# Substitutions in a minibinder designed against a Kineosporiaceae Sigma-E family factor

The target is an RNA polymerase sigma-70 factor (Sigma-E family) from Kineosporiaceae, possibly a single domain of it.

Target sequence: MRQRLDYEEFVAARGPALQRLARGLLRNPADAEDVVQDVLAKALLKWGRVSAADDPVAYVNRMLVNESTSFWRRAVRREDPLAPEDLPVAEAADAHQRLLDRDALLAAVRTLPAKQRSVVALRYLDEMSDERIADVLDMSVGSVRVNASRGLATLRKAMRLPVEV

Starting binder sequence: MTREERALEEFEEIADEMIAFLESRGAAEDSENVARLRVSKESLREAVEDFVENPESPDLRDEVRDLFEEVSDIYLAFKAARR

Structure prediction before any mutation:
Amino acid sequence: MRQRLDYEEFVAARGPALQRLARGLLRNPADAEDVVQDVLAKALLKWGRVSAADDPVAYVNRMLVNESTSFWRRAVRREDPLAPEDLPVAEAADAHQRLLDRDALLAAVRTLPAKQRSVVALRYLDEMSDERIADVLDMSVGSVRVNASRGLATLRKAMRLPVEV
Amino acid sequence: MTREERALEEFEEIADEMIAFLESRGAAEDSENVARLRVSKESLREAVEDFVENPESPDLRDEVRDLFEEVSDIYLAFKAARR
């Protein structure tokens, strides 16, 4: 009961952030929902480990990034059967018309190379410190800063506005 | 010219060929893939230029390596999908 209750409280607190992260990391909103559900199911199975970790949030964020990266690479290689016309085109059109829109920001984040995309998503969409991001991605803090700088420069150019953190 | 600069020129040619192919198809679903290729090409050029200016930085070396891998993976995925 305590393990299950702690898990349910974690999901309630973290679910929205995990959905935002997955939307930044994956091409398709339906894939993002599937990946989040998969991650949460795996976290439940490993809850003893997750809850005992020094940083359970970072632990689950690492699971999410890893699952999203694997899914994204498979989708690119085999032409995702769910690569629907209504996502890439609609988002691109909306981004052009609504450059300050949140969906435009997510679309721009998805254009980034994988490590830049992960760093920017964790920093902007889950407000993680550089040190926590470095732990999640198994990178040096210096590498986190380099990737953040490159990603932010691209986002400013694509949106024609400063991206504030 | 450094080894990294020579490799950059090769990958830029590959990326340009892939972009030209996707744009010649005119398929709307390819627009995001074209955007990703353009961003990755720009990031790689900037990263290589910074690395050449400071080759002692392990963080810049790692970034250059990672970006070369990213572009190579995109190329291999598109090549496999066309088979």

All structures and outcomes described here are computed, not measured, and real binding may differ.

## 1. Mutant N33->D

The predicted consequence of N33->D is stronger binding than in the starting design. In the binder's second helix, N33 only grazes R27, a loop residue of the target, whereas D33 forms a salt bridge with it. Aspartate is about the size of asparagine, so the gain probably comes from placing a negative charge beside the arginine without adding bulk. This mutant becomes the best design so far.

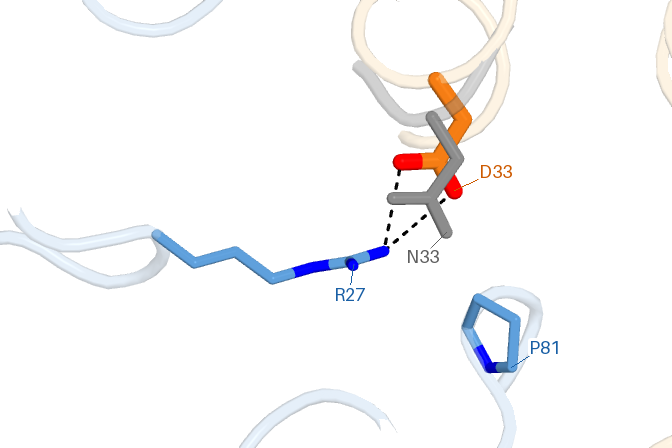
Close-up of N33->D with target R27 and P81, showing the old side chain in gray, the new one in orange and target residues in blue. These views use one predicted model apiece and draw its polar contacts as dashes; the text goes by what most predictions agree on, which may be fewer bonds.

## 2. Mutant R25->I + R36->E

Under R25->I + R36->E, predicted binding is worse than in the best design so far. Position 25, in the binder's first helix, has no lasting contact with the target before or after. In the second helix, R36 rests against target W72 and T111, although its charge lies close to the like charge of target R27. E36 removes that repulsion but only brushes target R27, S70, W72 and T111.

The binder also shifts: its M18 and I74 meet target W72, while its L60 leaves target V146. The lost packing may outweigh the relief of charge, but the effects of the substitutions cannot be separated. Neither is kept.

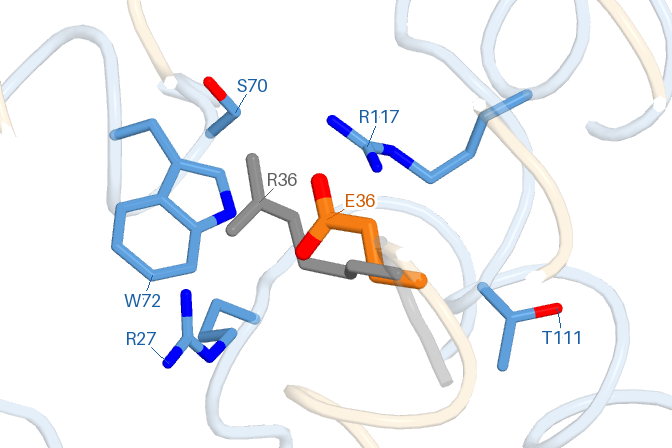
Close-up of R36->E with target R27, S70, W72 and T111, with the old binder superimposed on the new pose.

## 3. Mutant S43->N

With S43->N, the predicted affinity of the binder for the target falls. S43, in the binder's second helix, hydrogen-bonds to target Q116. N43 retains that bond, adds one to target T154 and leans against target R150, but binder V39 loses contact with target L112. The larger side chain may disturb the neighboring hydrophobic fit by more than its new contacts repay. Serine is retained.

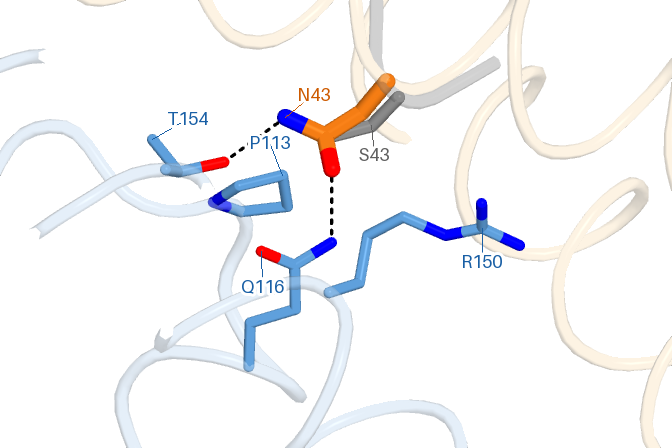
Close-up of S43->N with target P113, Q116, R150 and T154.

## 4. Mutant S40->L + E70->Y

The S40->L + E70->Y variant is expected to keep about the same affinity. In the binder's second helix, S40 hardly reaches target P113, whereas L40 sits against the proline ring. In the third helix, E70 contacts P113 and hydrogen-bonds to the backbone of target A114. Y70 gives up that bond but lies against target W72, P113 and A114.

Binder R36 also gains a hydrogen bond to the backbone of target R27 and comes near the like charge of target R110. Gains and losses may cancel, and neither substitution is carried forward from this mutant.

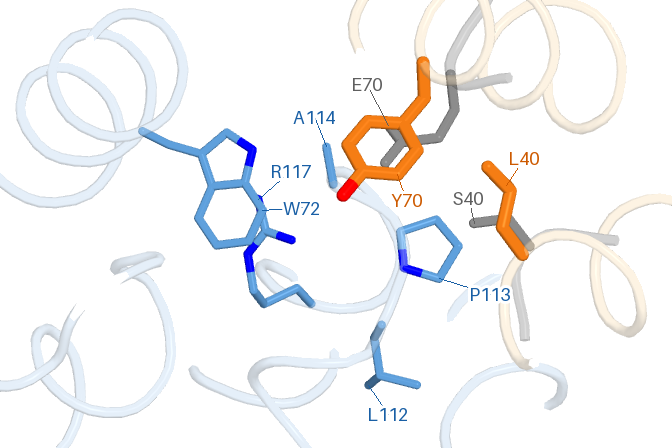
Close-up of S40->L + E70->Y with target W72, L112, P113 and A114.

## 5. Mutant E70->T

The modelled consequence of E70->T is weakened binding. Binder T70 still touches target P113, but the hydrogen bond to the backbone of target A114 disappears. Threonine is probably too short to reach that backbone and, unlike the tyrosine of mutant 4, offers no broader packing in exchange. Glutamate stays.

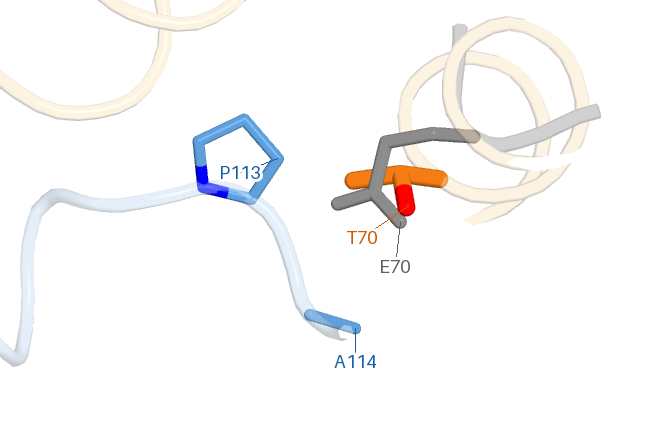
Close-up of E70->T with target P113 and A114.

## 6. Mutant E63->D

Under E63->D, computed binding to the target is far worse. E63, in the binder's third helix, lies against target V146 and forms a salt bridge with target R150. D63 keeps the salt bridge but loses the valine contact. The charge is unchanged, so the large penalty suggests that glutamate's extra methylene matters, covering a hydrophobic surface while delivering the carboxylate to the arginine. The substitution is discarded.

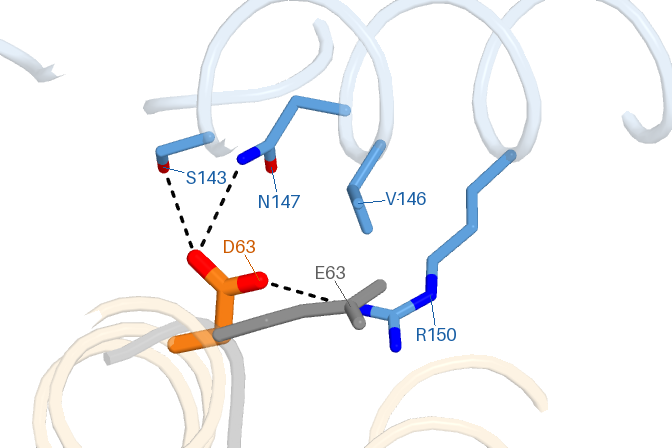
Close-up of E63->D with target S143, V146, N147 and R150.

## 7. Mutant E70->V

With E70->V, predicted affinity drops. Like threonine, valine at binder position 70 preserves contact with target P113 and forfeits the backbone hydrogen bond to target A114. The same result from a polar and a nonpolar side chain of similar shape points to insufficient reach, although both are also beta-branched and less suited to a helix. E70 is again retained.

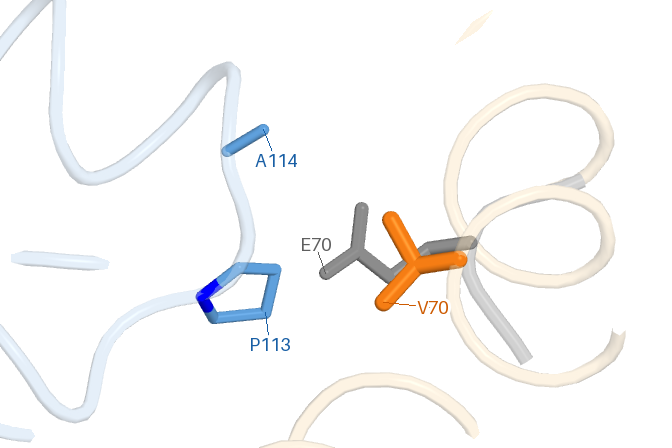
Close-up of E70->V with target P113 and A114.

## 8. Mutant R36->H

The R36->H variant is predicted to gain affinity. Binder H36 keeps the arginine's contact with target T111 and adds a hydrogen bond to that residue's backbone. The contact with target W72 is absent in this model, but so is the repulsion from target R27. The largely neutral histidine probably helps by easing the charge conflict while staying anchored, which the glutamate of mutant 2 does not achieve. This mutant, carrying D33 and H36, becomes the best design so far.

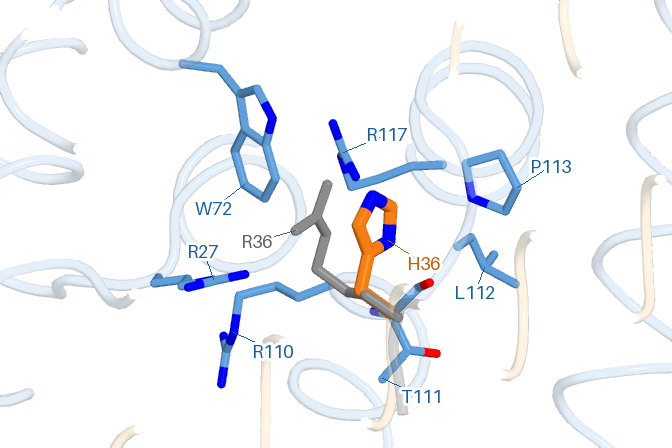
Close-up of R36->H with target R27, W72, R110 and T111.

## 9. Mutant S31->E

The expected consequence of S31->E is essentially preserved binding. Position 31 lies in the loop before the binder's second helix, and neither side chain engages the target consistently. Binder E70 picks up contact with target A114, to no evident benefit. The added charge apparently finds no partner, and it is not adopted.

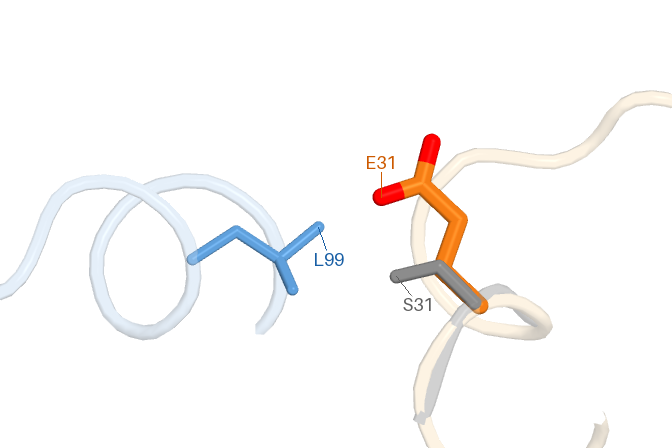
Close-up of S31->E with target L99, with the old binder superimposed on the new pose.

## 10. Mutant H36->Y + D50->E

Under H36->Y + D50->E, predicted binding is about the same. Binder Y36 exchanges the hydrogen bond to the backbone of target T111 for wider packing across target W72, T111 and L112. Further along the second helix, E50 forms the same salt bridge with target R150 as D50 does. Binder L22 also meets target L82, and binder E70 meets target A114.

The aromatic contact may make up for the lost bond, and position 50 seems to accept either acid, though neither substitution is tested alone. H36 and D50 remain.

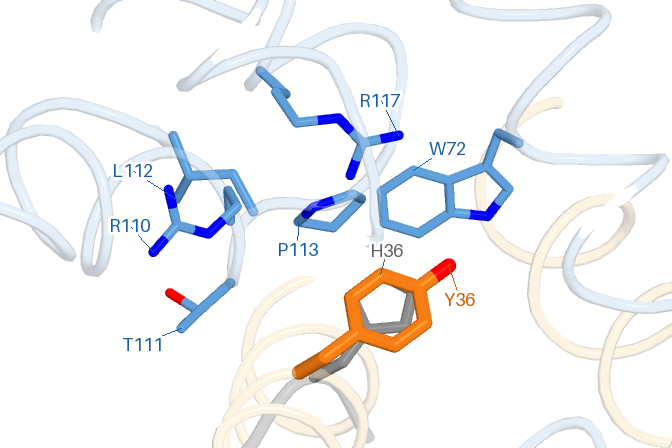
Close-up of H36->Y with target W72, T111, L112 and P113.

## 11. Mutant E32->M + S40->L

With E32->M + S40->L, the modelled affinity rises. E32, at the start of the binder's second helix, touches target R27 and forms salt bridges with it and target R110. M32 gives these up and nestles against target R110 and T111. L40 covers target P113, which serine scarcely reaches, and binder E70 gains contact with target A114.

Added nonpolar contact plausibly outweighs the salt bridges, especially as binder D33 is available to pair with R27. Neither substitution can take the credit alone, since L40 also appears in the neutral mutant 4 and M32 is not tested separately. Both join D33 and H36 in the best design so far.

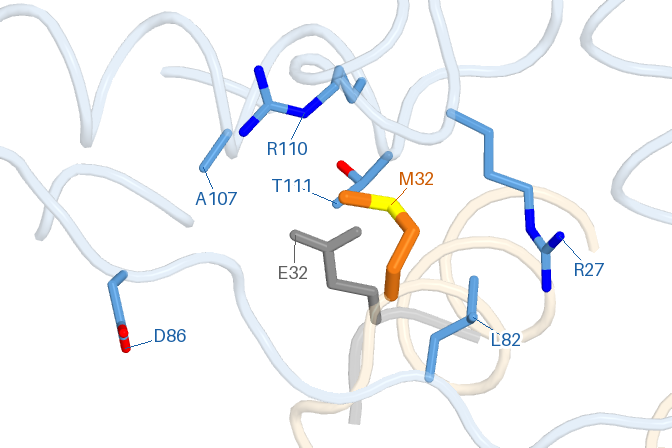
Close-up of E32->M with target R27, A107, R110 and T111.

## 12. Mutant I74->E

The I74->E variant roughly keeps its predicted affinity. In the binder's third helix, I74 has only glancing contact with target V76, and E74 is similarly marginal against target W72 and V76. The position seems too peripheral for the change from hydrophobic to acidic to matter. Isoleucine stays.

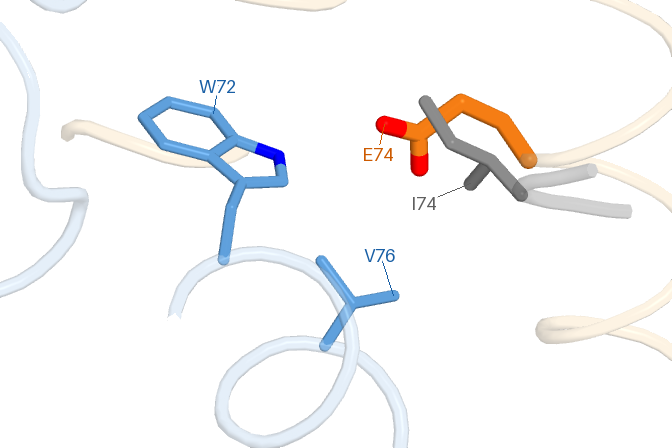
Close-up of I74->E with target W72 and V76.

## 13. Mutant E42->L

The computed consequence of E42->L is little change in binding. E42, in the binder's second helix, forms a salt bridge with target K157, which L42 only skims. Elsewhere, binder D30 and M32 make backbone-to-backbone hydrogen bonds with target V89 and L87, respectively, while binder D33 approaches the like charge of target D86. Either the salt bridge contributes little or these distant changes offset its loss. The substitution is not carried forward.

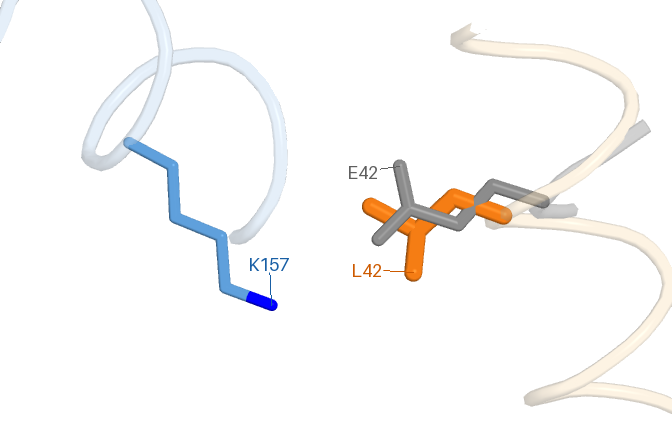
Close-up of E42->L with target K157.

## 14. Mutant M32->Y + A47->R

Under M32->Y + A47->R, binding is predicted to be much worse. Binder Y32 loses methionine's contact with target T111, but lies against target R27, W72 and R110 and hydrogen-bonds to W72 and the R110 backbone. In the same helix, A47 only just reaches target R150, whereas R47 presses against it, bringing positive charges together.

Binder H36 gains packing with target T111, but binder V39, S43 and E46 lose their contacts with target L112, Q116 and R150, respectively. Repulsion and crowding at R150 are a plausible cause, though the bulky tyrosine may also unseat the helix. Both substitutions are discarded.

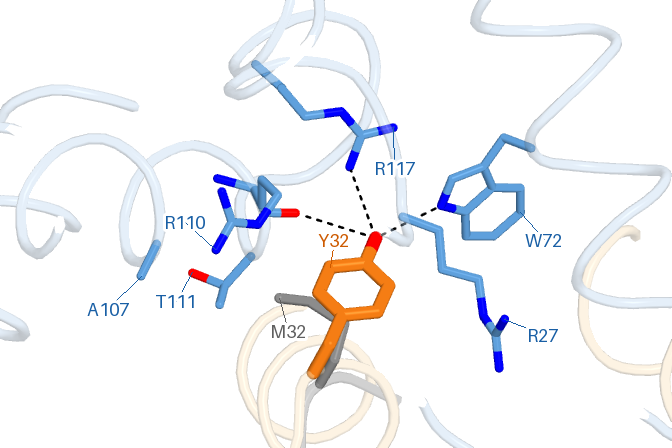
Close-up of M32->Y with target R27, W72, R110 and T111.

## 15. Mutant F21->N

With F21->N, the expected affinity stays about where it was. Neither residue at this position in the binder's first helix makes a stable contact with the target. Binder F78 gains contact with target L82, without a clear effect. The position appears unimportant to the interface, and phenylalanine is retained.

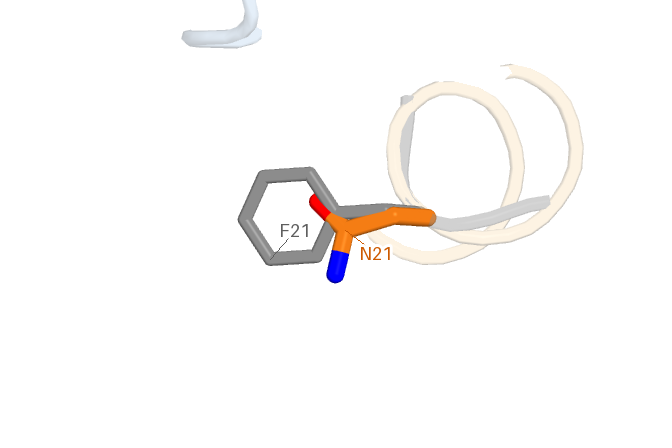
Close-up of F21->N, with the old binder superimposed on the new pose and no target residue near enough to be drawn.

## 16. Mutant A47->L + E63->K

The A47->L + E63->K variant suffers a large loss of predicted affinity. It cannot be placed reliably on the target, so its new contacts are unknown. In the best design so far, binder A47 sits at the fringe of target R150, and binder E63 pairs with that arginine while covering target V146. Lysine would turn the attraction into repulsion, and leucine could crowd the same site. Mutant 6 shows that position 63 is sensitive, but a contribution from L47 cannot be excluded. Neither substitution is kept.

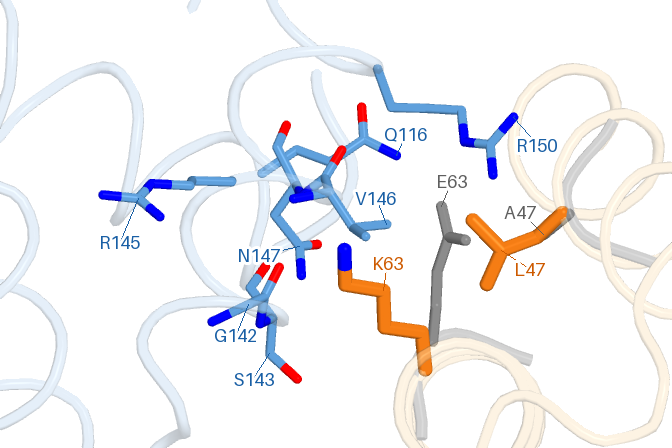
Close-up of A47->L + E63->K with target Q116, V146, N147 and R150, with the variant superimposed on the earlier design's pose.

## Final design and preferences of the target

The best design overall is mutant 11, carrying E32->M + N33->D + R36->H + S40->L. It is predicted to bind far better than the starting design, and its interface is modelled with confidence.

Final binder sequence: MTREERALEEFEEIADEMIAFLESRGAAEDSMDVAHLRVLKESLREAVEDFVENPESPDLRDEVRDLFEEVSDIYLAFKAARR

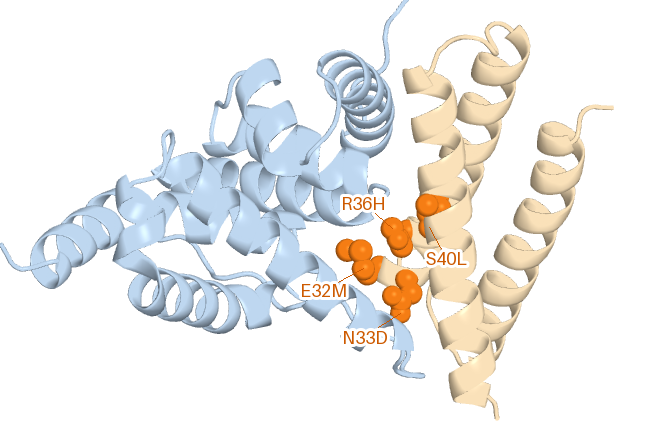
The whole final complex, with the target in pale blue, the binder in pale orange and side chains that differ from the start as orange spheres.

The predictions favor a binder whose second and third helices cover the target's nonpolar surfaces and pair acids with its basic residues. Around target R110 to P113, they favor M32 and L40 together, alongside the unchanged V39 and L67. Binder position 36 suits an uncharged ring such as histidine, which bonds to the target T111 backbone and, in the final model, also touches target W72. Position 33 suits an acid facing target R27, and position 43 a small serine bonding to target Q116.

Among single substitutions, binder E63 is the most sensitive site, apparently needing both charge for target R150 and length for target V146. Position 70 favors a side chain long enough to reach target A114. Binder D50, D66 and D73 pair with target R150, K115 and R73, D59 hydrogen-bonds to target S140 and S143, and L60 covers target V146. Of these, only position 50 is varied. Binder positions 21, 31, 42 and 74 tolerate the substitutions tried.

The predictions argue against shortening binder E63 or E70, enlarging S43, and placing positive charge near target R27 or R150. Larger residues at binder position 47 are also suspect, although they are tested only in pairs. Extra hydrogen bonds bring no predicted benefit in the mutants where existing packing is lost along the way.